The target is cobalamin adenosyltransferase.

Target sequence: MTELTYSFQQNTVTLDLAKKMLEKAEEKGKELGMKFAISIVDKAGNLKAFSAMDGAPVLALEIAQNKAFSAAAYNRATHEWYDRLKDDPPLMEGLVHTNRLVIFGGGYPIQLNGECIGGIGVSGGHYTHDMQVCEAALELLAETVKEA

Starting minibinder sequence: MSDDEYFEMVVDELVDEYAEIVERQIEKAKKNRSPDKVQEAFLFLEAQGSQIFRRMINAIAEVRGNNFTKKDMRLLASAAKRLQDLFDEFAES

Modelled complex:
């Protein structure tokens, strides 16, 4: 039996979660003594929430948004996407049509129960520090799962 | 020249271009390593590296359209690694 489906449901990051992730990331940025731009995108890669710590350079704002988009779009951390190139032909179709690809660390998919629900991107330091800020925000999801 | 040879040449030239950009930033950093200047360099080098990688994709796409081969994909993956290694030379300088 063949059925035509018209729509489907997807999970995406809530504003509540996005705001708490920004707060965690900002706390980590202060701990590192650095000024970051922090971006959260939803499942579709659209901007959900954004924070620019006072003094974050203008270039970091764009880079953070591109990192969040890239990670969500490819469901892969931006430091890892080159490992996907060999086995993902649909990835190349996306690459032809986007100016937002980032190949340096600091972008992560936001995953809940193995499902990507959005992306986080951070820029303002060496990309290993950008990654630490992302990871601090992502720990919020790990803490929630433990308590459930 | 074959398409594969052309793509390899373009990638090599673009990696060399990034290497020169990185070298200039290393030399600047020898003169001034204040936190603000180092932050500016990281952001600049990330932006330049991503832009250079985009130019590699565009050069291949101009010939291939959407029909990248597995060899093209391996070339780009290797190139991304080379750009990241060059960035890390600055970070370690």
């Amino acid at each position: 039996m063949t059925e035509l489906t018209y729509s489907f449901q997807q999970n995406t990051v809530t504003l509540d979660l996005a705001k708490k992730m920004l707060e965690k990331a900002e706390e980590k940025g202060k701990e590192l003594g650095m000024k970051f731009a922090i971006s959260i995108v939803d499942k579709a890669g659209n901007l959900k929430a954004f924070s620019a710590m006072d003094g974050a350079p203008v270039l970091a704002l764009e880079i953070a948004q591109n990192k969040a988009f890239s990670a969500a779009a490819y469901n892969r951390a931006t430091h890892e996407w080159y490992d996907r190139l060999k086995d993902d032909p649909p990835l190349m179709e996306g690459l032809v049509h986007t100016n937002r690809l980032v190949i340096f660390g600091g972008g992560y998919p936001i995953q809940l129960n193995g499902e990507c629900i959005g992306g986080i991107g951070v820029s303002g330091g060496h990309y290993t520090h950008d990654m630490q800020v992302c990871e601090a925000a992502l720990e919020l999801l790990a803490e929630t799962v433990k308590e459930a | 020249m074959s398409d594969d040879e052309y793509f390899e040449m373009v990638v090599d030239e673009l990696v060399d271009e990034y290497a020169e950009i990185v070298e200039r930033q290393i030399e600047k950093a020898k003169k001034n390593r204040s936190p603000d200047k180092v932050q500016e360099a990281f952001l600049f080098l990330e932006a330049q590296g991503s832009q250079i990688f985009r130019r590699m994709i565009n050069a291949i796409a101009e010939v291939r359209g959407n029909n990248f081969t597995k060899k093209d994909m391996r070339l780009l993956a290797s190139a991304a690694k080379r750009l990241q290694d060059l960035f890390d030379e600055f970070a370690e300088s």

All structures here were modelled, and every effect on binding was predicted from them rather than measured.

## Trial 1: F53→L

F53, on the binder's second helix, lay against target W81, L101 and I103. In the F53→L variant, predicted recognition of the target was poorer than in the starting design, which remained the incumbent.

Leucine still reached W81 and I103 but lost L101. New contacts elsewhere, from binder M73 to target K86 and from binder A80 to target W81, did not make up the difference. The larger aromatic ring probably covered this hydrophobic patch more fully.

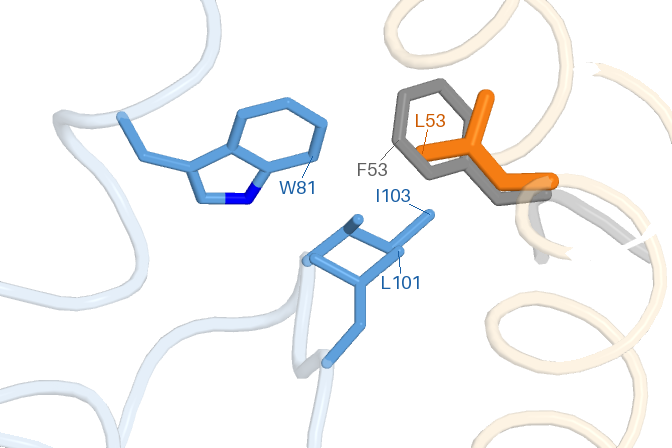
F53→L beside target W81, L101 and I103, with the old side chain in gray, the new one in orange and target residues in blue. The close-ups each come from a single predicted structure, whose polar contacts are dashed; the text counts only contacts that most of the models share.

## Trial 2: S50→N

Binder S50, also on helix 2, only grazed the target loop running from L101 to F104. S50→N came out as a predicted upgrade to binding, and the variant became the incumbent.

Asparagine hydrogen-bonded to the backbone of target I103 and rested against F104. Even a hydrophobic loop has polar backbone groups, and the longer side chain likely bridged a gap that serine could not.

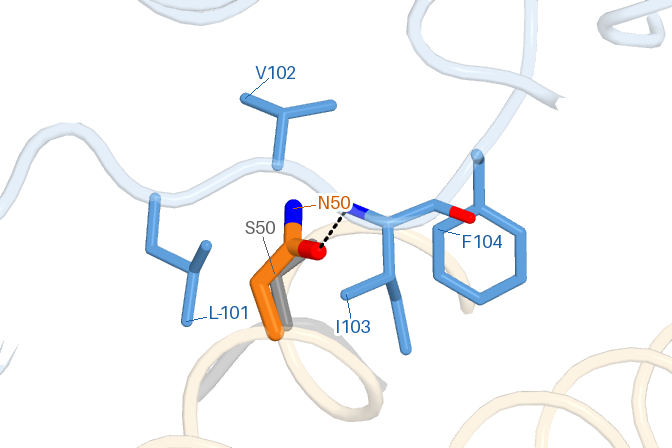
S50→N beside target L101, V102, I103 and F104.

## Trial 3: F87→I

On binder helix 3, F87 touched target F104, H126 and Y127. Following F87→I, predicted binding was essentially unaltered, so phenylalanine stayed.

Isoleucine kept only F104, while binder A80 gained a contact with target Y82 and binder Q84 a hydrogen bond to it. Those gains may have offset the loss of the ring.

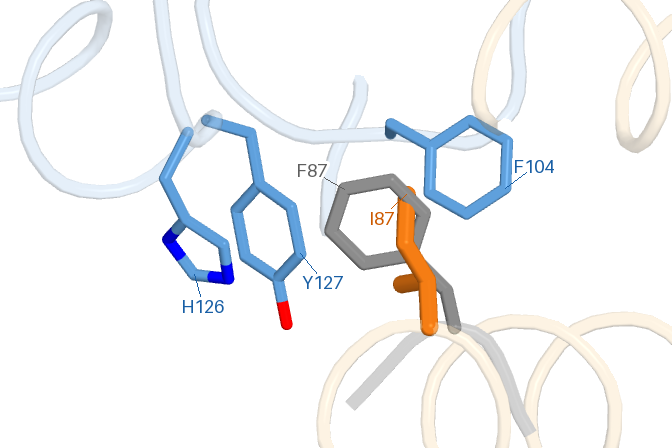
F87→I with target F104, H126 and Y127.

## Trial 4: Q84→E

Binder Q84, on helix 3, hydrogen-bonded to the backbone of target I103 and leaned on F104. The Q84→E variant showed about the same computed binding and was not kept.

Glutamate gave up those partners for contact and a hydrogen bond with target Y127. A carboxylate cannot donate a hydrogen bond as an amide can, but it can accept one from tyrosine, so this looked like an even trade.

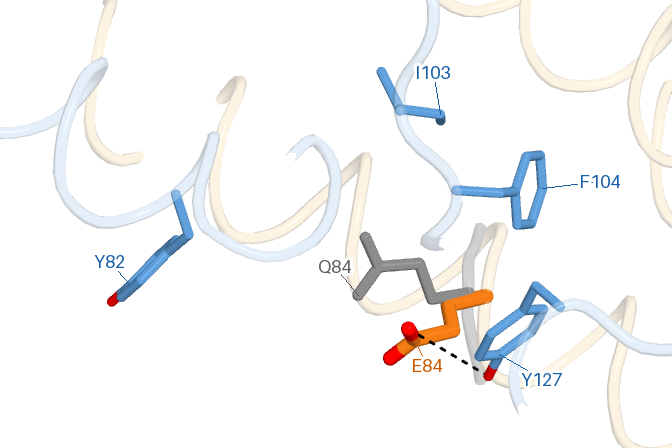
Q84→E among target Y82, I103, F104 and Y127.

## Trial 5: F68→H

F68, in the loop between binder helices 2 and 3, rested on target M92 and V96. The F68→H variant was predicted to associate about as readily as the incumbent, which was retained.

Histidine held on to M92 and touched target P89 in place of V96, while binder N50 picked up target V102. A smaller, more polar ring apparently served this nonpolar surface about equally well.

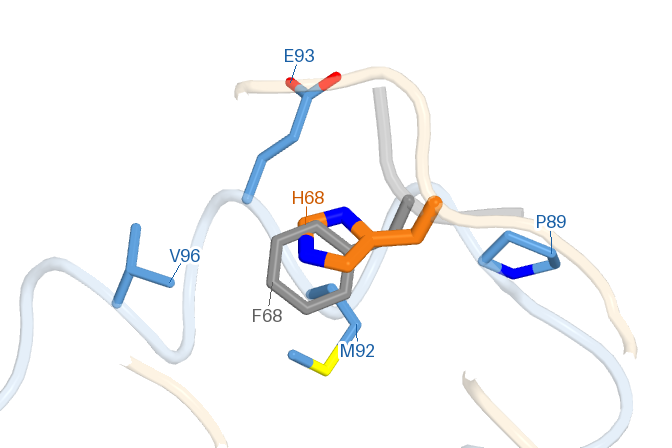
F68→H near target P89, M92, E93 and V96.

## Trial 6: M73→V

Binder M73, early in helix 3, contacted target L85, P89 and M92. With M73→V, modelled recognition of the target was roughly equal to the incumbent's, and methionine stayed.

Valine preserved those contacts and added target K86. Elsewhere, binder A91 met target H126 and binder N66 lost target E93. The patch seemed close enough for a short, branched side chain to reach.

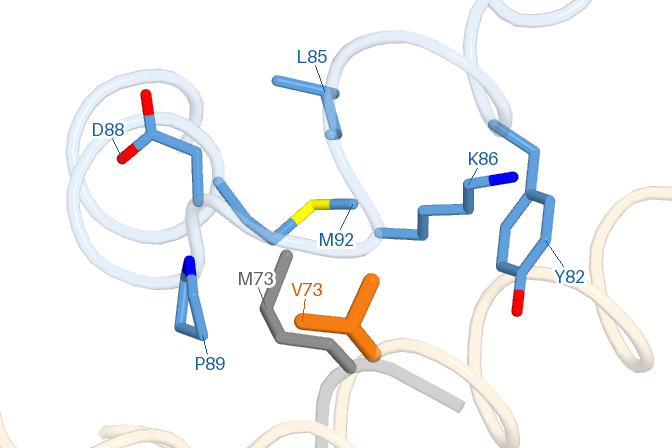
M73→V with target L85, K86, P89 and M92.

## Trial 7: L83→A

L83, on binder helix 3, sat against target I103. L83→A amounted to a neutral substitution for predicted binding and was not carried forward.

Alanine only brushed target I103 and F104, but binder A47 gained target L59 and binder N50 gained target V102. Either the leucine contributed little or these small adjustments compensated for it.

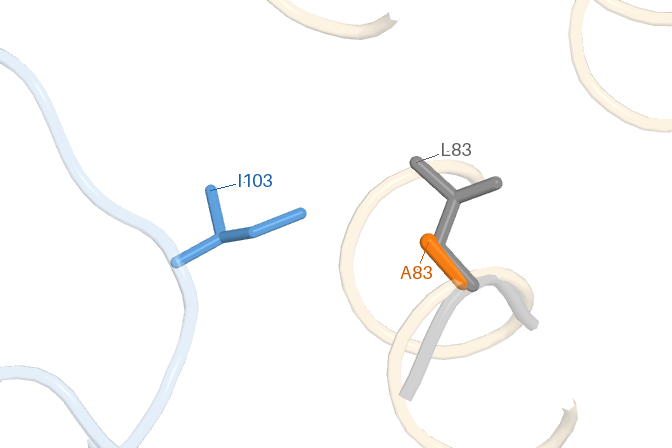
L83→A next to target I103.

## Trial 8: N66→T

Binder N66, in the loop before helix 3, touched target E93. After N66→T, computed binding was effectively the same, so the incumbent stood.

Threonine also touched E93, suggesting that either small polar residue would do here. Binder N50, K70 and A80 gained contacts with target V102, P89 and Y82, respectively, without evident benefit.

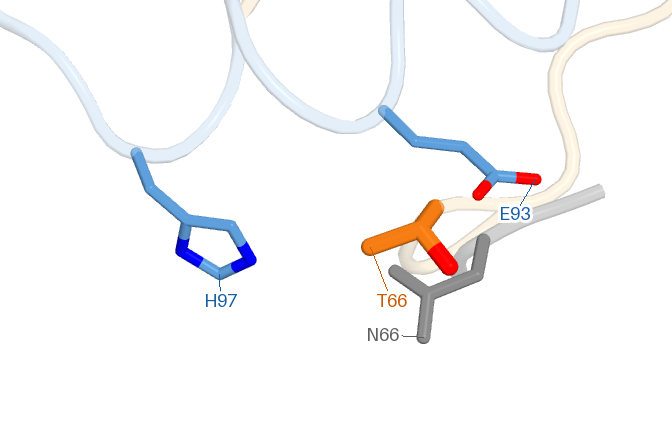
N66→T near target E93 and H97.

## Trial 9: L43→F

L43, on binder helix 2, nestled among target P57, L59, A60 and G124. The L43→F variant showed poorer predicted binding and was dropped.

Phenylalanine contacted target L59, A60 and I63 but lost P57 and G124. Farther away, binder N50 gained target V102, binder A91 gained target H126, and binder N66 lost target E93. The rigid ring was probably too bulky for the site and may have changed how the helix was seated.

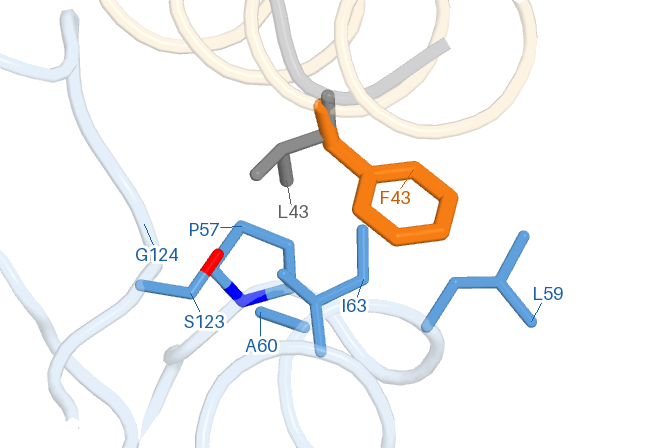
L43→F among target P57, L59, A60, I63 and G124.

## Trial 10: R54→Q

Binder R54, on helix 2, donated a hydrogen bond to the backbone of target T98. The R54→Q variant was expected to associate about as readily as the incumbent, and arginine was retained.

Glutamine touched target N99 instead, and binder A77 lost its contact with target Y82. Neither the positive charge nor the bond to T98 appeared essential, perhaps because water competes well for such polar partners.

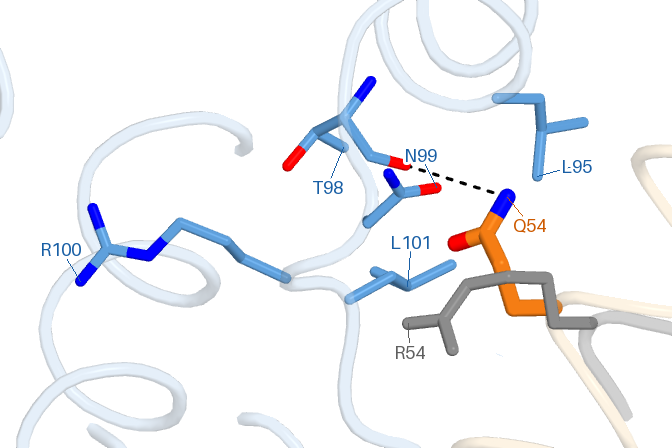
R54→Q beside target L95, T98, N99, R100 and L101.

## Trial 11: Q84→V

Binder Q84 still made its hydrogen bond to the target I103 backbone and its contact with F104. In the Q84→V variant, predicted recognition of the target improved. It became the incumbent, now carrying S50→N + Q84→V.

Valine gave up the hydrogen bond and fitted against target I103, F104 and Y127. Binder N50, A80 and D88 also gained contacts with target V102, Y82 and Y127, respectively. A compact nonpolar group likely suited these aliphatic and aromatic neighbours better than glutamine or glutamate, both of which are costly to remove from water.

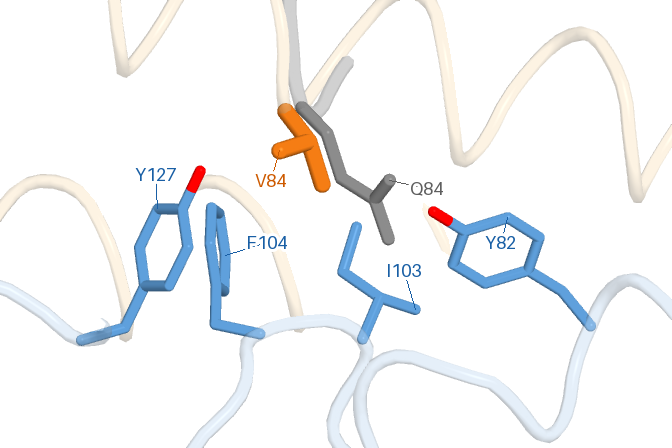
Q84→V among target Y82, I103, F104 and Y127.

## Trial 12: R74→K

R74, on binder helix 3, lay alongside target K86. R74→K was a neutral change for modelled binding and was not adopted.

Lysine preserved both the charge and the K86 contact, which probably explained the tie. A new hydrogen bond from binder D88 to target H126 brought no clear advantage.

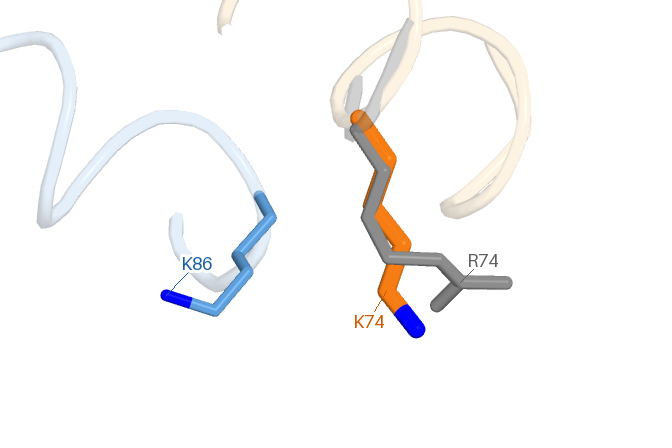
R74→K next to target K86.

## Trial 13: N50→I

Binder N50 touched target V102 and F104 and hydrogen-bonded to the I103 backbone. Following N50→I, predicted binding was reduced, so asparagine stayed.

Isoleucine kept V102 and F104, but its side chain could not form the hydrogen bond. Binder L43, M73 and L76 also lost target I63, K86 and M92, respectively, although binder A77 gained target L85. Taken with the serine comparison, this suggested that position 50 needed both reach and a polar group for the target backbone.

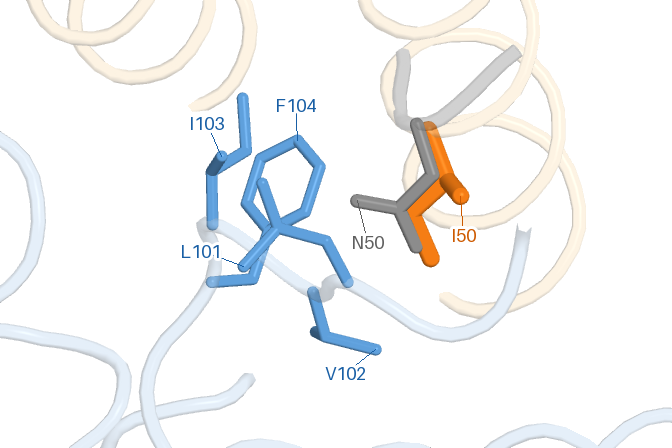
N50→I beside target L101, V102, I103 and F104.

## Trial 14: S34→D

S34, in the binder loop before helix 2, had no consistent contact with the target. The S34→D variant showed practically unchanged computed binding and was set aside.

Aspartate found no lasting partner either, so the added charge was presumably too far from the target to matter.

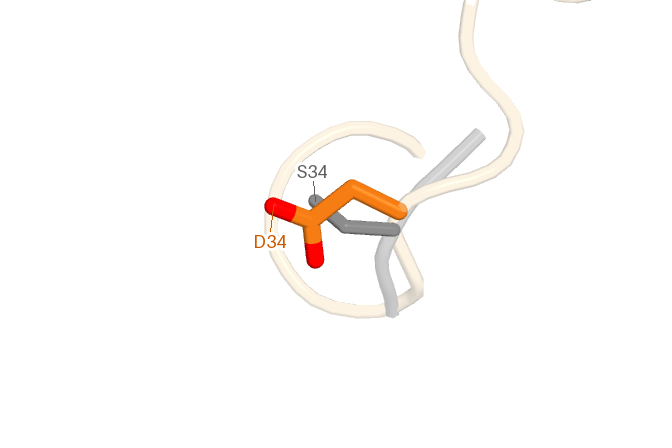
S34→D, with no target residue near enough to be drawn.

## Trial 15: M73→R

In the incumbent, binder M73 lay across target L85, K86, P89 and M92. The M73→R variant was predicted to associate about as readily, and methionine again stayed.

Arginine kept those contacts and hydrogen-bonded to the backbones of L85 and K86. Binder R54 also bonded to the target V96 backbone, and binder K70 formed a salt bridge with target D87. Arginine's aliphatic stem may have stood in for methionine, while the cost of partly burying a charge may have cancelled the polar gains.

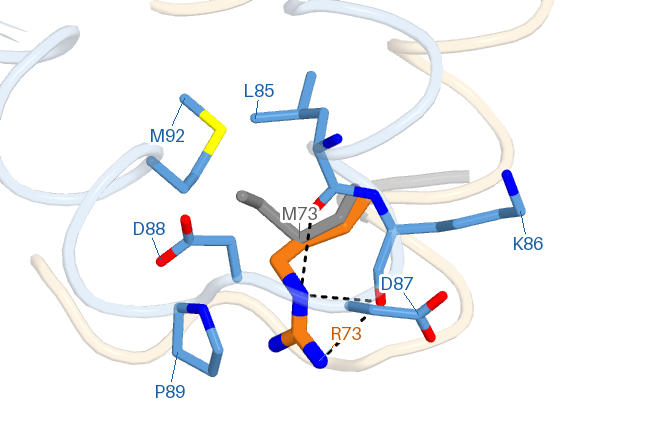
M73→R with target L85, K86, D87, P89 and M92.

## Trial 16: L43→A

Binder L43 now contacted target P57, L59, A60, I63 and G124. L43→A was a predicted upgrade to binding and was carried forward.

Alanine kept P57, L59 and A60 but no longer reached I63 or G124. Nearby, binder Q39 gained target M34 and binder F44 gained target L59. Binder R54 added a hydrogen bond to the target V96 backbone, while binder V84 lost target I103. With alanine ahead of leucine, and leucine ahead of phenylalanine, a plausible reading was that less bulk let helix 2 settle more closely against the target.

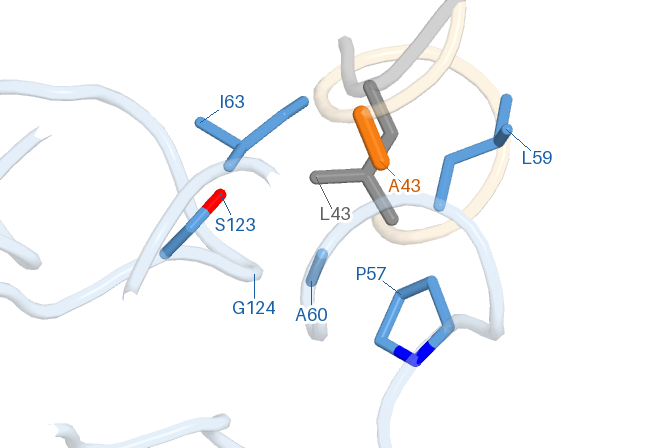
L43→A among target P57, L59, A60, I63 and G124.

## The resulting design

The best design overall was L43→A + S50→N + Q84→V. Its predicted binding was far better than that of the starting design, and its interface was modelled with confidence.

Final sequence: MSDDEYFEMVVDELVDEYAEIVERQIEKAKKNRSPDKVQEAFAFLEAQGNQIFRRMINAIAEVRGNNFTKKDMRLLASAAKRLVDLFDEFAES

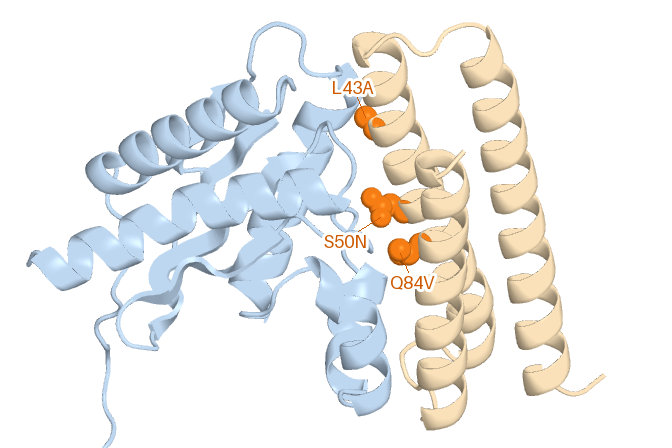
The whole final complex, with the target in pale blue, the binder in pale orange and the side chains that differ from the start as orange spheres.

In the models, binder helices 2 and 3 carried the interface and converged on the target's L101 to F104 loop. There the predictions favored asparagine at binder position 50 to bond with the backbone, a large aromatic side chain at 53, and a compact hydrophobic one at 84 beside target F104 and Y127. At binder position 43, facing target P57, L59 and A60, they favored a small side chain.

Other contacts were present in both the starting and final designs but were never varied, so their importance remained untested. Binder Q39 bonded to the backbones of target K35 and G124, binder F42 lay against target G125 and H126, and binder E46 formed a salt bridge with target K67. Binder positions 34, 54, 66, 68, 73, 74, 83 and 87 tolerated the individual substitutions tried, and extra contacts alone did not ensure a predicted gain.

The predictions argued against adding bulk at binder position 43, trading the ring at 53 for leucine, or replacing the amide at 50 with a purely hydrophobic group. Overall, they favored a binder that covered the target's hydrophobic surface without crowding it and offered a polar partner to the backbone of target I103.